Scientist: The site's most distinctive residue is a phenylalanine, in the Cys-Pro-Phe-Cys motif of our target, archaeal glutaredoxin 3.

Target: MEIEMYYKPGCPFCMAAEKLFLSKKRNPKKINLLELGKDKLEELSEKSGGWKTAPMIFIDGKFYGGYSDVKKLDDEGKLDNILTTQQ

Starting nanobody, numbered sequentially along its chain: EVQLQESGGGLVQAGGSLRLSCAASGSISGDYLMGWYRQAPGKQREVVAVIFSDGLIVYVDSVKGRFTISRDNAKNTVYLQMNSLKPEDTAVYYCNVSLETDPDYEEWGKGTLVTVSS

Computed backbone of the complex, before any changes:
């Protein structure tokens, strides 16, 4: 199971998302959006349906949105299952 | 529209403390986070501490253990208790509000200067 979080330095939503995953004993792989080239950014846009904000969160290659989207899954009791079943 | 008013800045000697306050007025539709950023001369503005509507707090590493952010939802006010201040903490401190479901919406205060002398 791999969590990829595309982030921007100093982004509080990115810091909150990292803290959420750490609270569940998961270390997200953090990739700095500002260091990516055009080809990778286009790939991310296609995989995310044109998502424009940070963070961009992928779990085992599936796009789950940003912090508020993952937080909503957690509030609904769904995130733990996603993190377990996709190992 | 939301207006932000900071207070509590000033001059303090190293090792000292200051408490910043920021009151938000106006209406905000939805859940919002409040926080503090700072900008030292010649540097980019950086996050210091943020508190979400549900009480989640994030700090930049350089202030952990020295600064404490808190929030009074009844007064729409965020506070920053700054202890063990260092000359490196010298900056203009800005209050910020952002919507939790729309990160592109944000409002900024005018800033309050904090000067830490050695």
């Amino acid at each position: 199971m791999e969590i990829e979080m595309y982030y921007k330095p100093g982004c509080p939503f990115c810091m909150a998302a990292e803290k959420l995953f750490l609270s569940k004993k998961r270390n997200p792989k953090k990739i700095n959006l500002l260091e990516l080239g055009k080809d990778k950014l286009e790939e991310l846009s296609e995989k995310s349906g044109g998502w424009k904000t940070a963070p961009m969160i992928f779990i085992d290659g599936k796009f789950y949105g940003g912090y508020s989207d993952v937080k909503k899954l957690d509030d609904e009791g769904k995130l733990d299952n996603i993190l377990t079943t996709q190992q | 529209e939301v207006q932000l008013q900071e207070s509590g800045g000033g001059l303090v000697q190293a090792g000292g403390s200051l408490r910043l306050s920021c009151a938000a007025s106006g209406s905000i539709s939805g859940d919002y986070l409040m926080g503090w950023y700072r900008q030292a001369p010649g540097k980019q503005r950086e996050v210091v501490a943020v508190i979400f509507s549900d009480g989640l707090i994030v700090y930049v590493d350089s202030v952990k253990g020295r600064f404490t952010i808190s929030r009074d939802n009844a007064k729409n006010t965020v506070y920053l208790q700054m202890n063990s201040l260092k000359p490196e903490d010298t900056a203009v401190y800005y209050c910020n509000v952002s919507l939790e479901t729309d990160p592109d919406y944000e409002e900024w205060g005018k800033g309050t200067l904090v000067t830490v002398s050695s």

How do they meet?

Colleague: The nanobody, mainly through CDR2, covers the target's helical Pro12, Phe13, Met15, Ala16 and Lys19, and reaches Tyr67 and Lys71. All structures and binding effects here are computed, not measured.

Scientist: Each step mutates the parent, the best nanobody so far. What about Val50 to Thr and Phe52 to Lys, in CDR2?

Colleague: They are predicted to weaken binding greatly. No reliable pose emerges. Val50 lay against the target's Pro12, and Phe52 against Phe13, Ala16 and Tyr67, a largely nonpolar surface that probably suits polar replacements badly.

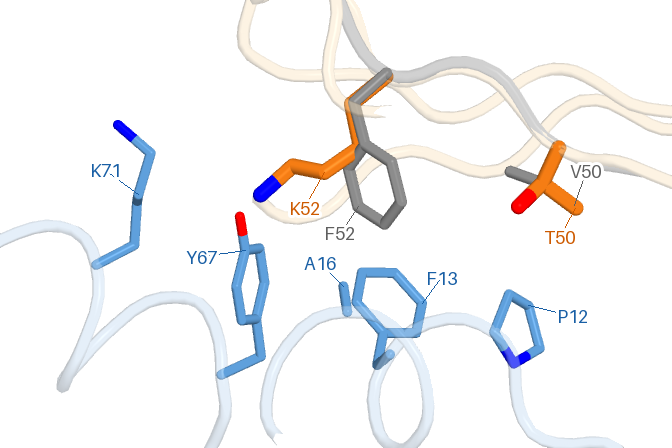
Val50 to Thr and Phe52 to Lys, overlaid on the parent's pose near Pro12, Phe13 and Tyr67, with old side chains gray, new ones orange and target residues blue. The close-ups each come from a single predicted structure, whose polar contacts are dashed; only those that persist from model to model count as bonds in the text.

Scientist: And Val58 to Leu in CDR2, with Thr101 to Lys in CDR3?

Colleague: This is a better predicted binder and becomes the parent. Leu58 keeps the target's Met15 and Ala16 and also reaches Lys19. Thr101 only grazed the target's Ser68, whereas Lys101 rests on Trp51 and forms a salt bridge with Asp69. Either gain could be responsible.

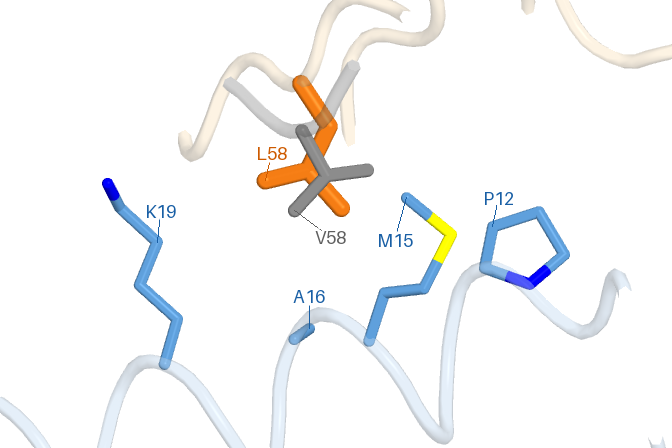
Val58 to Leu beside the target's Met15, Ala16 and Lys19.

Scientist: Leu33 to Ala in CDR1, with Leu56 to Met?

Colleague: The pair is predicted to be beneficial and is carried forward. Ala33 still touches the target's Pro12 and Phe13 with less bulk, while flexible Met56 keeps Lys19 and trades Ala16 for Tyr67. The binder's Ile57 backbone also hydrogen-bonds to Lys19, so CDR2 may sit more snugly.

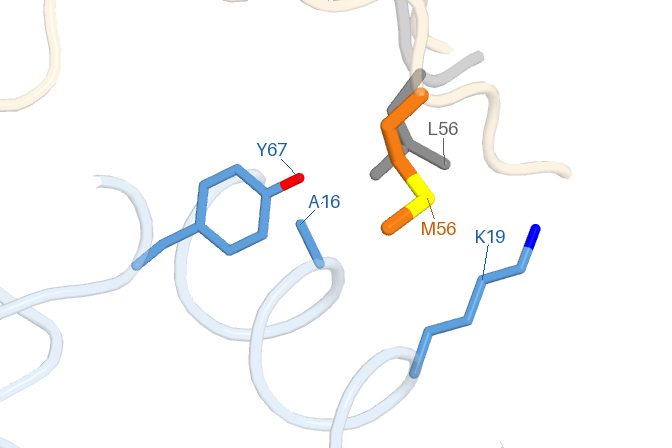
Leu56 to Met near the target's Ala16, Lys19 and Tyr67.

Scientist: How do Ile57 to Tyr and Leu99 to Ala fare?

Colleague: The variant is inferior by the score. Position 57 keeps its backbone bond to the target's Lys19, and position 99 in CDR3 only brushes Phe13 either way, so the contacts offer no explanation.

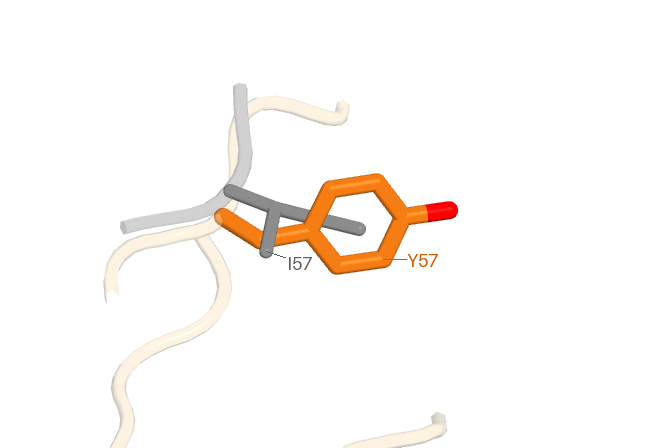
Ile57 to Tyr, with no target residue close enough to draw.

Scientist: Phe52 to Asp with Leu58 to Ser?

Colleague: That makes a much poorer predicted binder. Asp52 hydrogen-bonds to the target's Tyr67 but gives up Pro12, Phe13 and Ala16, and Ser58 retains only Met15. A polar bond seems little compensation for so much hydrophobic packing.

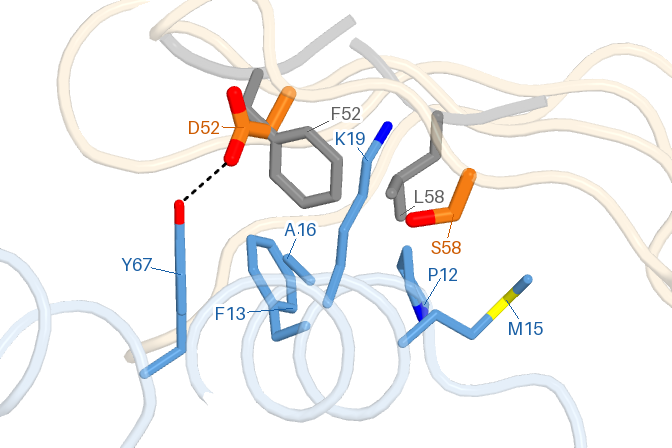
Phe52 to Asp and Leu58 to Ser by the target's Phe13, Met15 and Tyr67.

Scientist: What of Asp31 to Asn in CDR1, with Phe52 to Tyr?

Colleague: Binding is predicted to weaken. Tyr52 keeps the old packing and adds a hydrogen bond to the target's Pro12 backbone. However, Asn31 loosens from the target's Ser68, and the binder's Leu58 loses Ala16. The hydroxyl may nudge the loop aside.

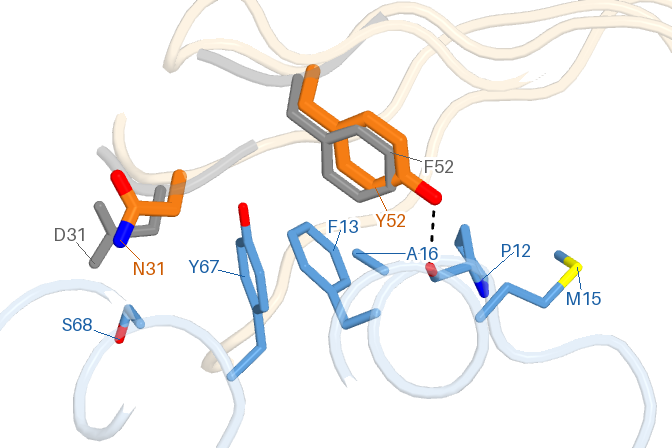
Asp31 to Asn and Phe52 to Tyr near the target's Pro12, Phe13 and Ser68.

Scientist: Suppose we take Met56 back to Leu, and Leu58 to Phe?

Colleague: The combination is predicted to be strongly deleterious. Leu56 touches the target's Ala16 instead of Lys19 and Tyr67. Phe58 holds Met15 but loses Ala16 and Lys19, perhaps because a rigid ring fits this helix face poorly.

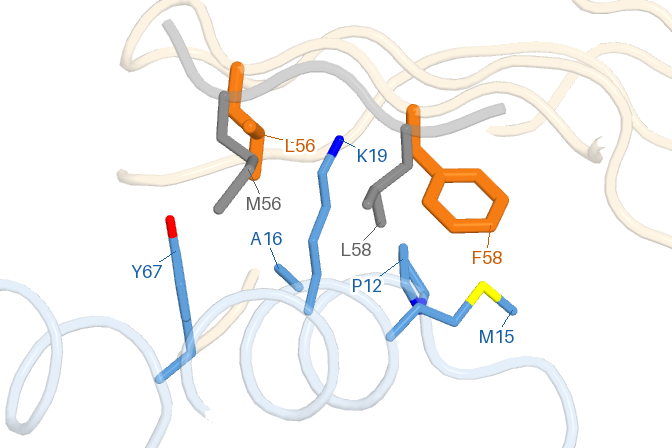
Met56 to Leu and Leu58 to Phe along the target's Met15, Ala16 and Lys19.

Scientist: Next, Asp31 to Asn, Asp54 to Ser, Leu58 to Val and Lys101 to Ser?

Colleague: Together they are predicted to be about neutral, so the parent stays. Asn31 leaves the target's Ser68, Ser54 loses a hydrogen bond to Tyr67, and Ser101 loses Trp51 and Asp69. Val58 swaps Lys19 for Pro12, and the binder's Phe52 gains Tyr67. New packing may offset the lost polar contacts.

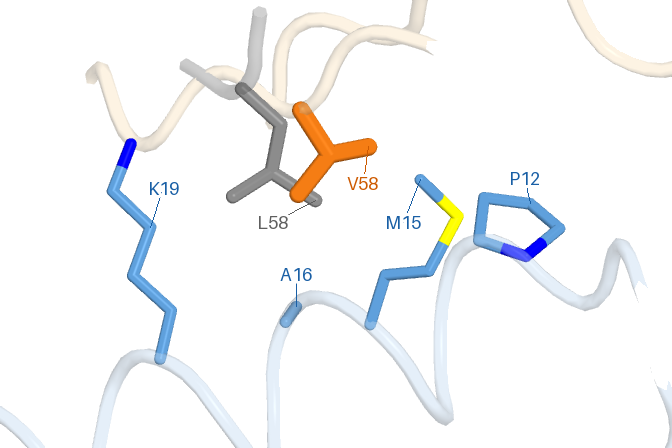
Leu58 to Val by the target's Pro12, Met15, Ala16 and Lys19.

Scientist: And Tyr32 to Leu with Leu58 to Phe?

Colleague: By the score, this is far inferior. Position 32 in CDR1 hardly meets the target's Phe13 before or after, while Phe58 again keeps only Met15. The repetition casts suspicion on the ring, though neither step isolates it.

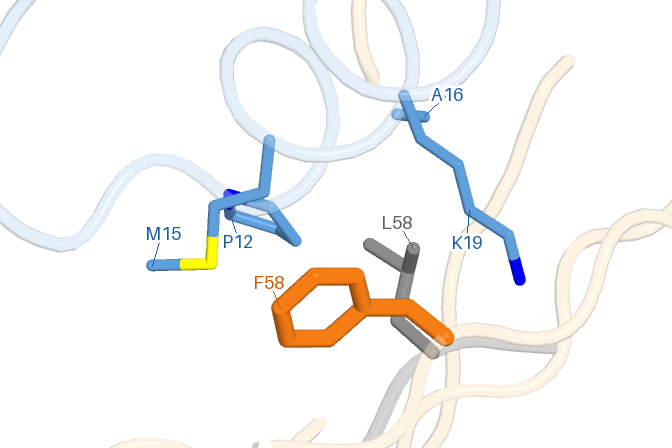
Leu58 to Phe near the target's Met15, Ala16 and Lys19.

Scientist: What follows from Asp31 to Glu, Phe52 to Ile, Asp54 to Leu and Pro103 to Phe?

Colleague: A far poorer predicted binder. Glu31 leaves the target's Ser68, and Ile52 keeps Phe13 but exchanges Pro12 and Ala16 for Tyr67. Leu54 cannot hydrogen-bond to Tyr67 and loses touch, as Phe103 in CDR3 does with the target's Thr53. No single cause stands out.

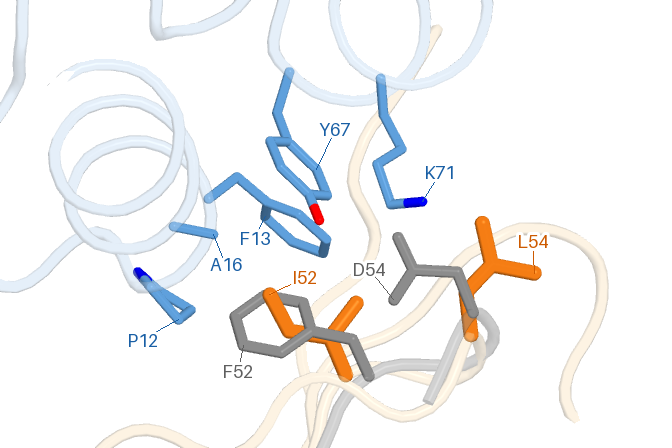
Phe52 to Ile and Asp54 to Leu near the target's Phe13, Tyr67 and Lys71.

Scientist: Phe52 to Trp, with Ser98 to Arg in CDR3?

Colleague: These are predicted to weaken binding severely. The complex has no dependable pose. Phe52 packed against the target's Pro12 and Phe13, with Ser98 just beside them, so enlarging both may overcrowd the site.

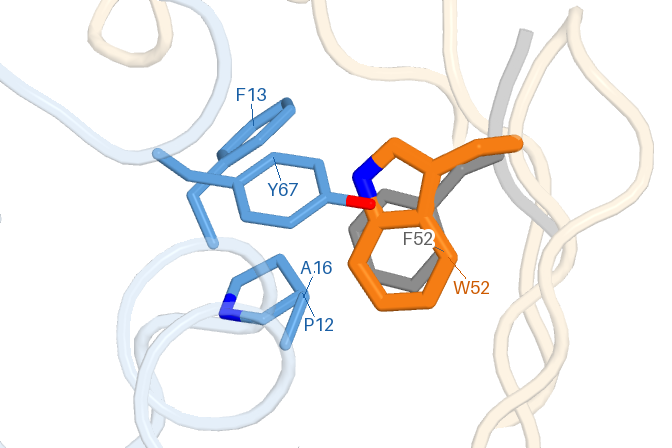
Phe52 to Trp, overlaid on the parent's pose by the target's Pro12, Phe13 and Ala16.

Scientist: How about Tyr32 to Met and Asp54 to Gln?

Colleague: The predicted effect is strongly deleterious. Met32 remains at the fringe of the target's Phe13, and the longer Gln54 abandons Tyr67 for Lys71. Since Ser54 lost that hydrogen bond in a neutral step, length at 54 or the loss of Tyr32 may matter more.

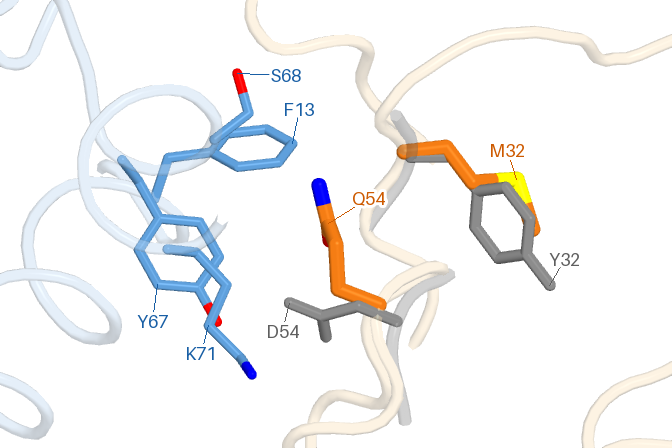
Tyr32 to Met and Asp54 to Gln near the target's Phe13, Tyr67 and Lys71.

Scientist: Asp31 to His with Phe52 to Trp?

Colleague: This variant is a much poorer predicted binder. His31 keeps the target's Ser68, and Trp52 keeps its packing while hydrogen-bonding to the Pro12 backbone. But the binder's Val47 and Leu58 lose Met15, and Ile57 loses Lys19, as if the larger ring props the nanobody away.

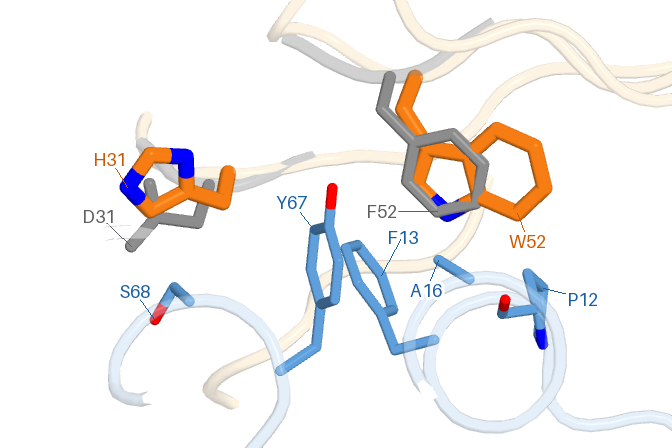
Asp31 to His and Phe52 to Trp by the target's Pro12, Phe13 and Ser68.

Scientist: And Ile57 to Thr with Ser98 to Thr?

Colleague: They are predicted to weaken binding. Thr57 preserves the backbone bond to the target's Lys19, and Thr98 still only skims Pro12 and Phe13. The binder's Lys101 loses a hydrogen bond to Ser68, but the cause is unclear.

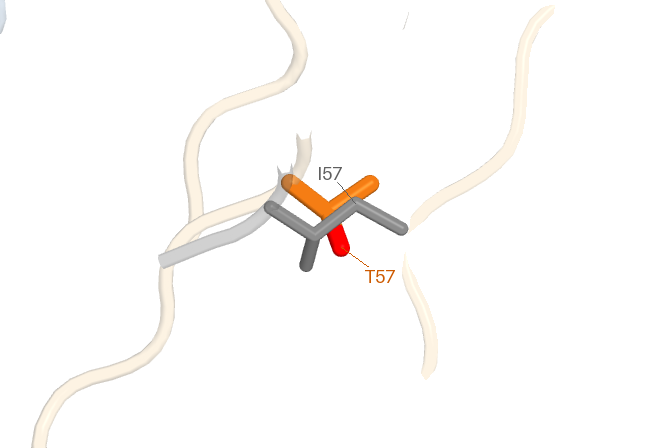
Ile57 to Thr, with no target residue within drawing range.

Scientist: What about Phe52 to Ile, Ile57 to Glu, Ser98 to Lys and Leu99 to Ile?

Colleague: This set is superior by the score and becomes the parent. Here Ile52 covers the target's Pro12, Phe13 and Ala16, so no ring is needed. Glu57 keeps the backbone bond to Lys19, and Ile99 stays peripheral. Lys98 and the binder's Leu58 now pack against Pro12, and framework Tyr37 hydrogen-bonds to the target's Gly10 backbone. Closer enclosure of Pro12 may help, though the mutations share the credit.

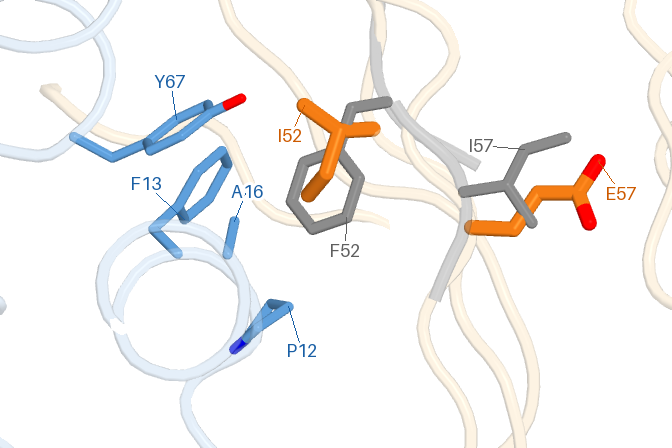
Phe52 to Ile and Ile57 to Glu, with the target's Pro12, Phe13 and Ala16.

Scientist: Ala33 to Val with Glu57 to Asp?

Colleague: The pair is predicted to be deleterious. Asp57 adds a salt bridge to the target's Lys19, and Val33 keeps Pro12 and Phe13. Yet the binder's Ile52 and Leu58 lose Pro12, and Tyr37 loses Gly10. Extra bulk at 33 may push them off.

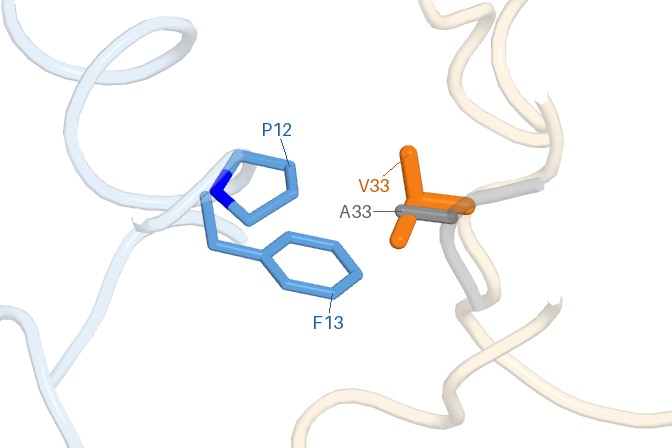
Ala33 to Val against the target's Pro12 and Phe13.

Scientist: And Ala33 to Tyr, with Glu100 to Ser in CDR3?

Colleague: Predicted binding is much weaker. Glu100 hydrogen-bonded to the backbone of the target's Tyr67 and Ser68, and to the Ser68 side chain, whereas short Ser100 merely touches Phe13. Tyr33 keeps Pro12 and Phe13, but the binder's Ile52 again loses Pro12, consistent with crowding.

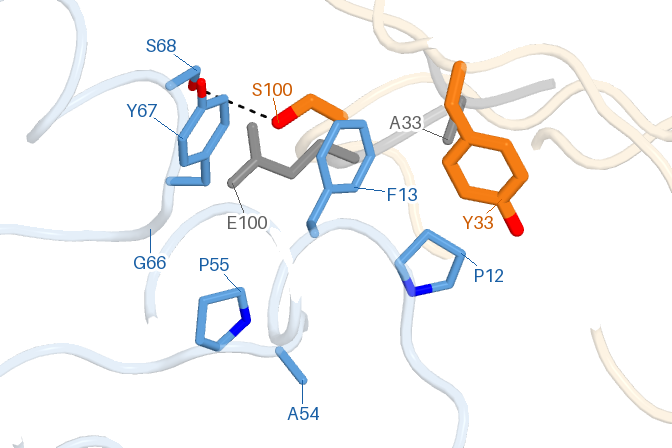
Ala33 to Tyr and Glu100 to Ser near the target's Pro12, Phe13, Tyr67 and Ser68.

Scientist: Which design is best overall?

Colleague: The one carrying Ala33, Ile52, Met56, Glu57, Leu58, Lys98, Ile99 and Lys101, a far better predicted binder than the start, with a confidently modelled interface.

Final sequence: EVQLQESGGGLVQAGGSLRLSCAASGSISGDYAMGWYRQAPGKQREVVAVIISDGMELYVDSVKGRFTISRDNAKNTVYLQMNSLKPEDTAVYYCNVKIEKDPDYEEWGKGTLVTVSS

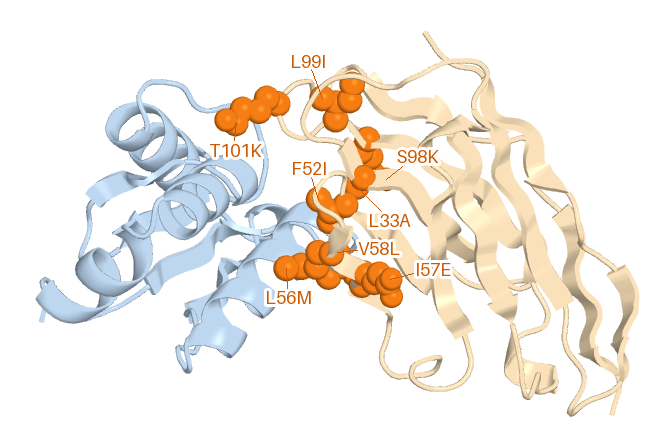
The final complex, with the target pale blue, the binder pale orange and side chains that differ from the start as orange spheres.

Scientist: So what does this target want?

Colleague: The predictions favor close nonpolar packing over its Pro12, Phe13, Met15 and Ala16. On the binder, that means small Ala33, Val50, Ile or Phe at 52, flexible Met56, and Leu or perhaps Val at 58. Around this core, they favor Glu100 bonding to the target's Tyr67 and Ser68, and the backbone of binder residue 57 holding Lys19. The binder's Asp54 and Lys101 suit the target's Tyr67 and Asp69 but appear replaceable.

Although mutations always come in combination, the predictions argue against charge, Tyr or Trp at 52, Phe or Ser at 58, and bulk at 33. An extra hydrogen bond or salt bridge seems a poor trade when the core loosens.